# Antibody Fv design against a Sphingobacterium ankyrin repeat protein

The target is an ankyrin repeat domain-containing protein from Sphingobacterium, possibly one domain of a longer chain.

Target sequence: MALTLKIKKTETALEALRRSEIQQVKEYYRTINIDKTDRLNRTLLMNAIIYGELELAKWAIKHHANINHQDTTGLSALHVAVEKNEFDFVSLMLHSGVRVDLQDRFGNTALWRAMMDNVDINIINLLIQYHADPDLKNNYGISARDLLNEENHNWPILINIFNEKNPAYH

Starting Fv: VH: DVQLQESGPSLVKPSQTLSLTCSVTGDPINDDSLSWIRKFPGNRLEYMGYVKEVGGTKYNPSLKSRISITRDTSKNQYYLDLNSVTTEDTATYYCANWDGDYWGQGTLVTVSA VL: DIVLTQSPATLSVTPGNSVSLSCRASQSVLKLIHWYQQKSHESPRLLIKYASILDSGIPSRFSGSGSGTDFTLSINSVETEDFGMYFCQQALNRPPTFGGGTKLEIK

Numbering runs sequentially along each chain rather than following an antibody scheme. The target's site combines helix residues, including Ile50, Val80, Glu83 and Asp117, with loops carrying Arg39, Arg42, Thr73, Arg105, Tyr140 and Leu147. All structures and binding changes here are computed, not measured. Each variant is compared with the working design, the best so far.

## Heavy D32Y, light L30M and L32D

Heavy Asp32 has no steady contact. Light Leu30 rests on target Asp146 and Leu147, and light Leu32 grazes target Met116 and Leu147. Together, the substitutions are predicted to be highly detrimental to binding and are dropped. No reliable pose emerges. A charge at light 32 may suit its nonpolar neighbours poorly, but no substitution is isolated.

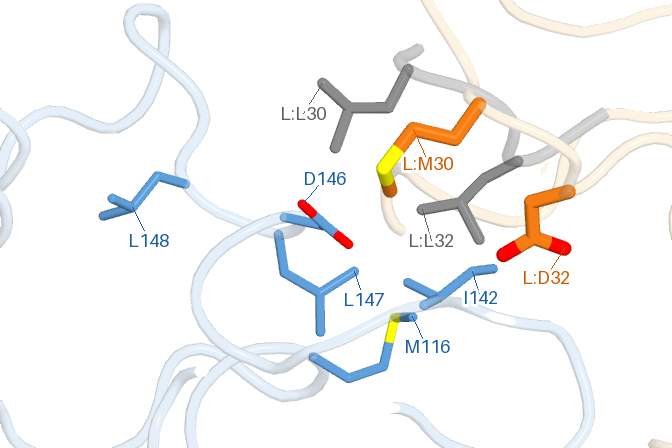
Light L30M and L32D near target Met116, Asp146 and Leu147, with old side chains gray, new ones orange and target residues blue. Here and below, any dashes link polar atoms that lie close in one sampled model; the discussion ignores those that don't recur across predictions.

## Light I53W

Light Ile53, in CDR-L2, lies against target Tyr140. Applied to the working design, I53W favors predicted binding and is kept. Tryptophan retains that contact, and light Leu32 settles onto target Leu147. A flat ring probably complements the tyrosine better than a branched chain does.

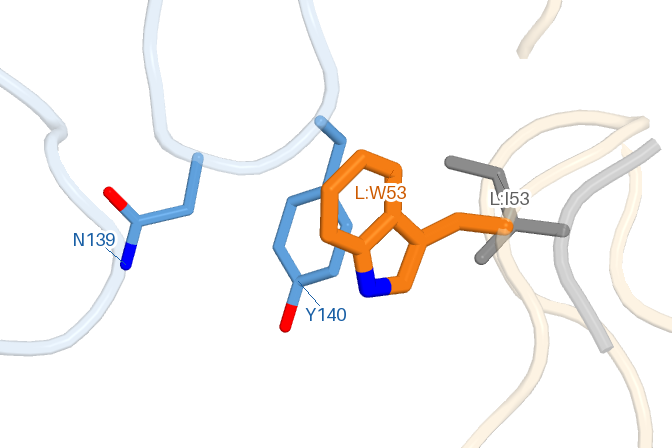
Light I53W beside target Asn139 and Tyr140.

## Heavy D31N and V54F

Heavy Asp31, in CDR-H1, brushes target Thr73, while heavy Val54, in CDR-H2, touches target Glu83. This variant is modelled to bind better and becomes the working design. Asn31 hydrogen-bonds to target Arg42, Asp71 and Thr73. Phe54 reaches target Arg42, Ile50, Leu75, Val80 and Glu83, although heavy Lys52 loses its salt bridge to Glu83. Both the polar network and the filling of a largely hydrophobic patch could contribute.

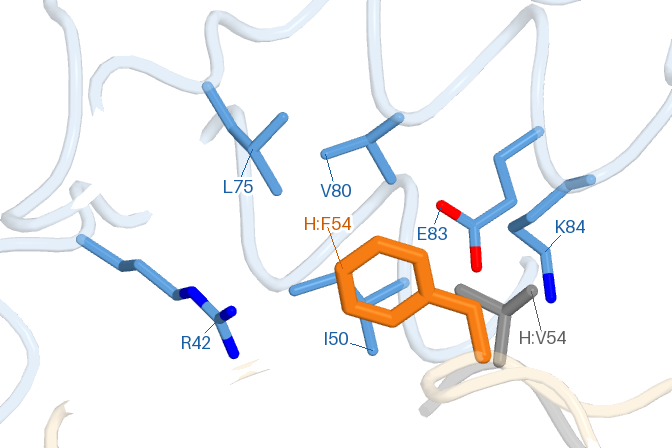
Heavy V54F among target Arg42, Ile50, Leu75, Val80 and Glu83.

## Heavy D99I and light Y50Q

Heavy Asp99, in CDR-H3, pairs with target Arg105 and touches Phe106. Light Tyr50 lies against target Tyr140 and Ile142. The pair is predicted to be severely detrimental and is discarded. The model cannot place the binder with confidence. Losing the salt bridge, the aromatic packing or both may be responsible.

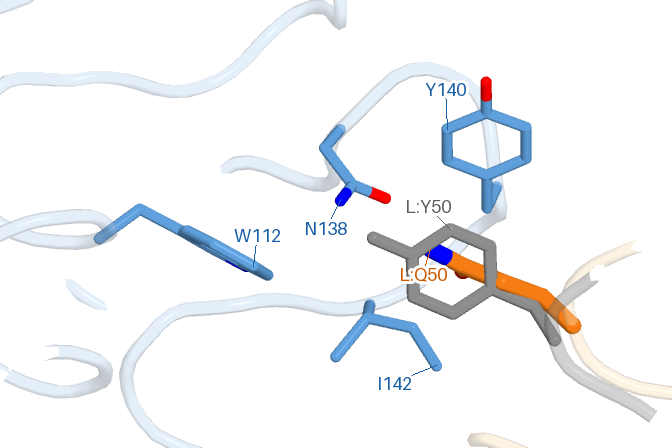
Light Y50Q near target Trp112, Tyr140 and Ile142.

## Light W53H

Light Trp53 sits against target Tyr140. In the model, W53H is about binding-neutral, so tryptophan stays. Histidine holds the same contact, suggesting that a smaller aromatic ring suffices.

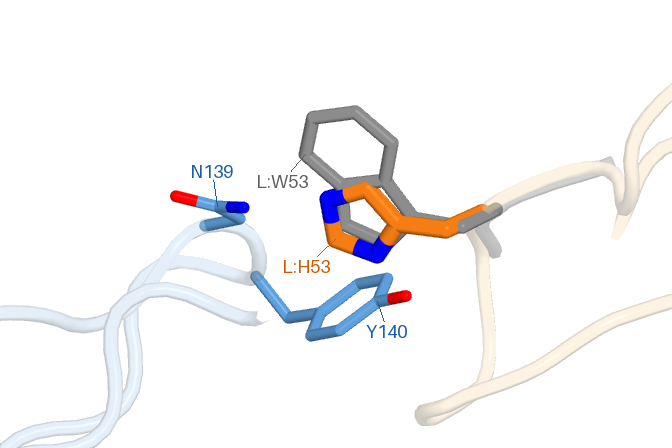
Light W53H beside target Asn139 and Tyr140.

## Heavy P28Y and light W53H

Heavy Pro28 skims target Arg39, and light Trp53 contacts target Tyr140. The variant is expected to bind about as well as before and is not adopted. Tyr28 only grazes target Leu40, probably too lightly to matter. His53 adds a hydrogen bond to the target Tyr140 backbone without evident benefit.

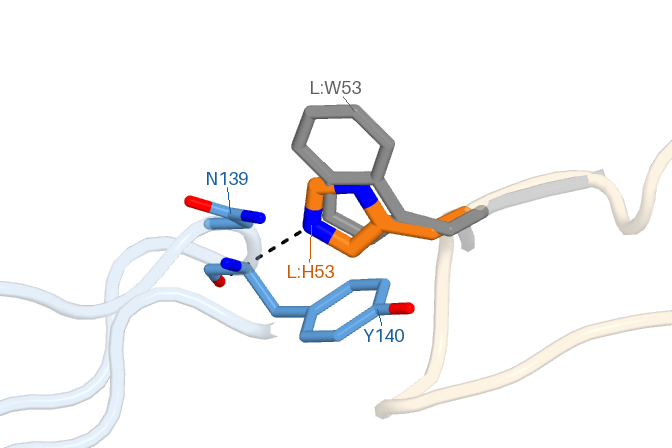
Light W53H with target Asn139 and Tyr140.

## Light Q27K

Light Gln27, in CDR-L1, touches target Glu151. Q27K is predicted to be neutral for binding and is left out. Lysine touches the same glutamate without forming a salt bridge, which may be why its charge adds nothing.

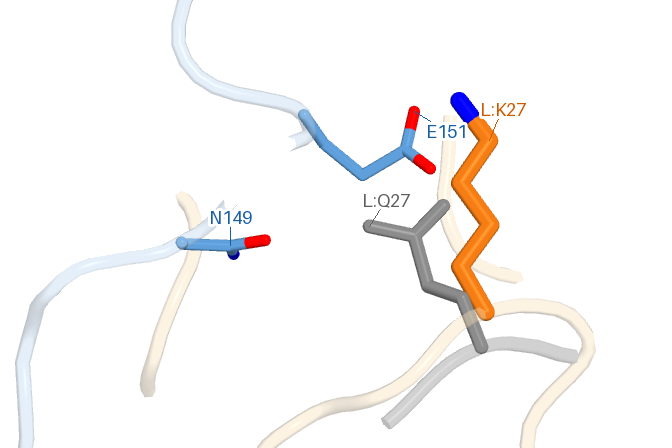
Light Q27K near target Asn149 and Glu151.

## Light L30N, W53H and N93Q

Light Leu30 contacts target Leu147, light Trp53 meets target Tyr140, and light Asn93 brushes target Asn149. The combination is roughly binding-neutral in the prediction, and the working design stands. Asn30 loses the leucine contact, while His53 keeps its partner. Gln93 reaches target Glu151, and light Leu92 picks up target Leu147 and Asn149, so gains may offset losses.

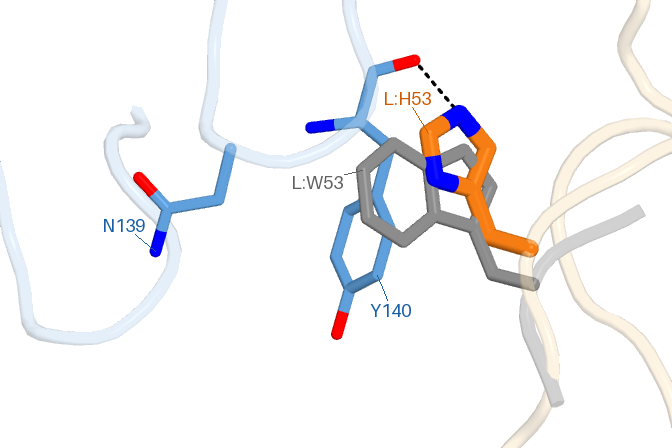
Light W53H next to target Asn139 and Tyr140.

## Heavy K52H and D99W

Heavy Lys52 rests on target Glu83, and heavy Asp99 contacts target Arg105 and Phe106. The variant's interface is computed to bind worse, and neither substitution is kept. His52 hydrogen-bonds to target Glu83, and Trp99 lies against target Phe106 and Tyr140. However, the salt bridges from heavy Asp99 and Asp32 to target Arg105 both disappear. The added packing may not repay that loss, though His52 could also be at fault.

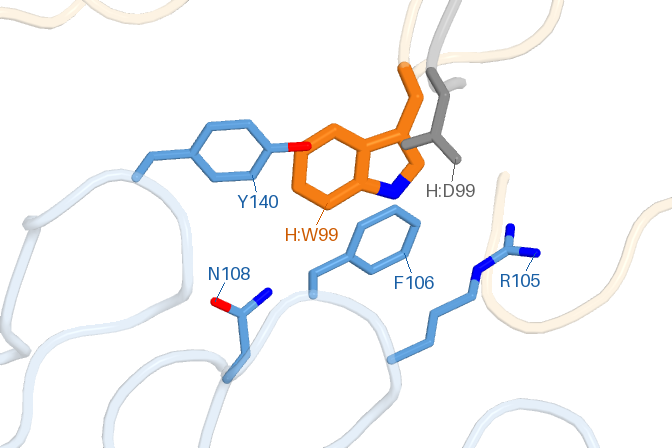
Heavy D99W near target Arg105, Phe106 and Tyr140.

## Heavy P28Y, N30E and K52R

Heavy Pro28 lightly touches target Arg39, heavy Asn30 has no lasting partner, and heavy Lys52 contacts target Glu83. The set is predicted to be beneficial for binding and is carried forward. Tyr28 covers target Arg39 and Leu40. Glu30 forms a salt bridge with target Arg39 and a backbone hydrogen bond to Arg42. Arg52 bridges target Glu83 and Asp117, despite the like charge of target Arg113 nearby. Charge matching is a plausible cause, since P28Y showed no gain alongside W53H, but the contributions are not separated.

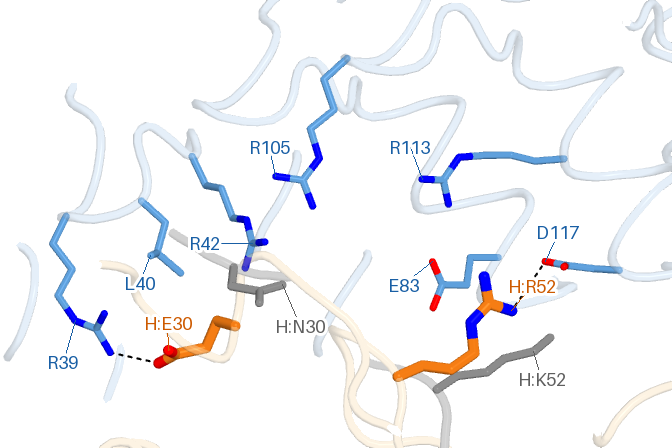
Heavy K52R and N30E with target Arg39, Arg42, Glu83, Arg113 and Asp117.

## Heavy G56S and light N93Q

Neither heavy Gly56 nor light Asn93 holds a steady contact. Applied to the working design, the pair is about binding-neutral in the model and is set aside. Both new side chains also stay clear of the target, which likely explains the result.

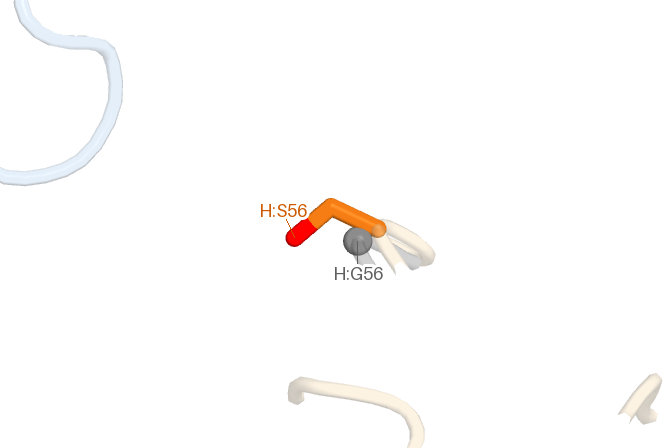
Heavy G56S, with no target residue close enough to draw.

## Heavy N31I, light W53H and A91T

Heavy Asn31 now hydrogen-bonds to target Thr72, touches Thr73 and makes a backbone hydrogen bond to Arg105. Light Trp53 contacts target Tyr140, and light Ala91 grazes target Met116. This variant is predicted to bind worse and is dropped. Ile31 has no stable contact, and heavy Asp32 loses its salt bridge to target Arg105. His53 and Thr91 keep their predecessors' partners, making N31I the leading suspect without isolating it.

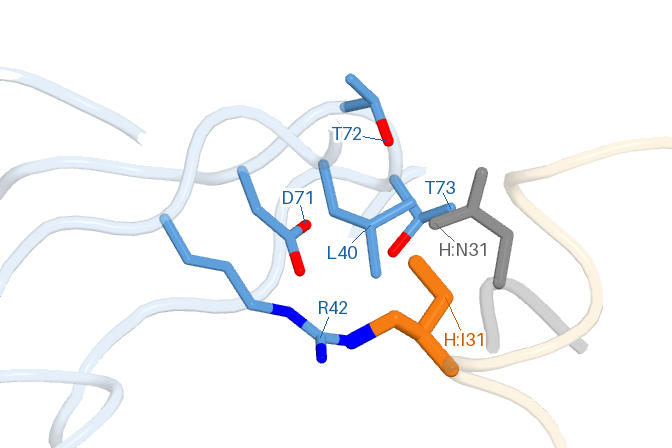
Heavy N31I near target Asp71, Thr72 and Thr73.

## Heavy Y28W, E53Y and F54P

Heavy Tyr28 covers target Arg39 and Leu40. Heavy Glu53 pairs with target Arg113, close to the like-charged Glu83, and heavy Phe54 fills the patch around target Leu75. The substitutions are predicted to be strongly detrimental and are rejected. Trp28 loses contact, Tyr53 trades the salt bridge for target Arg42 and Ile50, and Pro54 no longer reaches target Arg42 or Leu75. Proline may also distort the loop, but any of these changes could contribute.

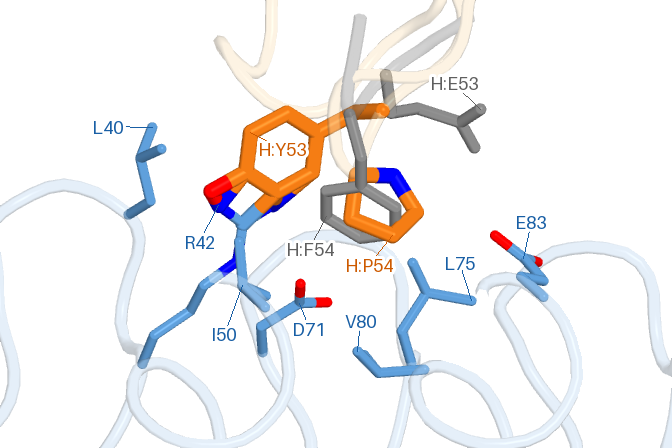
Heavy F54P and E53Y among target Arg42, Ile50, Leu75, Val80 and Glu83.

## Heavy N31L

Heavy Asn31 engages target Thr72, Thr73 and Arg105. On its own, N31L disfavors predicted binding, so asparagine stays. Leucine finds no steady partner, and neighbouring heavy Glu30 loses its bonds to target Arg39 and Arg42. As with isoleucine, a nonpolar side chain seems unable to anchor CDR-H1 on this polar surface.

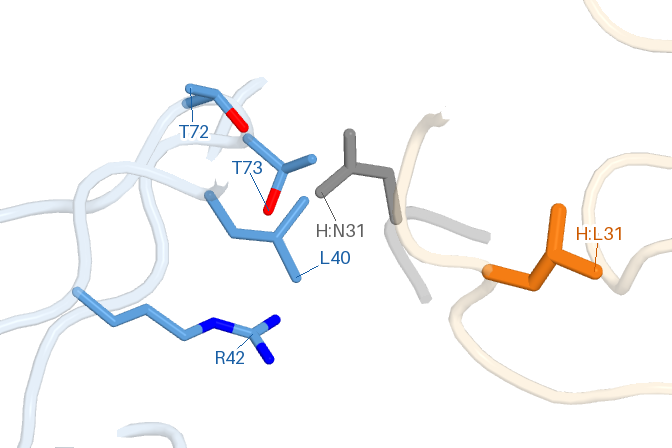
Heavy N31L near target Arg42, Thr72 and Thr73.

## The resulting design

The best design carries heavy P28Y, N30E, D31N, K52R and V54F with light I53W. It is predicted to bind far better than the starting Fv, with a confidently modelled interface.

Final Fv: VH: DVQLQESGPSLVKPSQTLSLTCSVTGDYIENDSLSWIRKFPGNRLEYMGYVREFGGTKYNPSLKSRISITRDTSKNQYYLDLNSVTTEDTATYYCANWDGDYWGQGTLVTVSA VL: DIVLTQSPATLSVTPGNSVSLSCRASQSVLKLIHWYQQKSHESPRLLIKYASWLDSGIPSRFSGSGSGTDFTLSINSVETEDFGMYFCQQALNRPPTFGGGTKLEIK

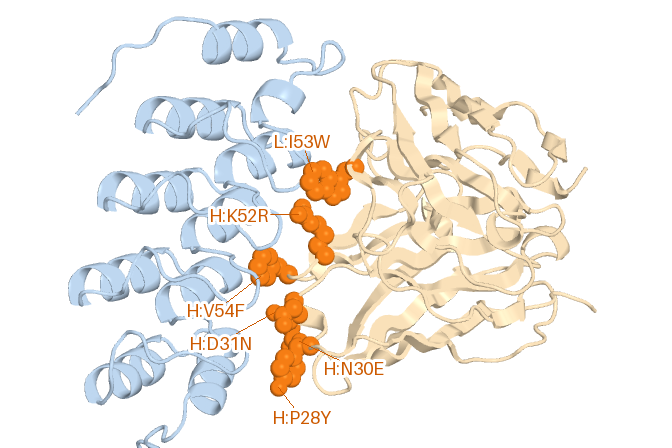
The final complex, with the target pale blue, the binder pale orange and side chains that differ from the start as orange spheres.

## What the target wants

The predictions favor a polar, acidic CDR-H1: asparagine at heavy 31 against target Thr72 and Thr73, flanked by heavy Glu30 and Asp32 facing target Arg39 and Arg105. In CDR-H2, they favor arginine at heavy 52 for target Glu83 and Asp117, and phenylalanine at heavy 54 for target Ile50, Leu75 and Val80. These choices mostly come from combined substitutions. Target Tyr140 suits an aromatic ring at light 53, either tryptophan or histidine, and light Arg94 supplies a further salt bridge to target Asp117.

The predictions argue against aliphatic side chains at heavy 31. More tentatively, they also disfavor replacing heavy Asp99 with a hydrophobic residue, removing the ring of light Tyr50, placing a charge at light 32, and changing heavy Tyr28, Glu53 and Phe54 together.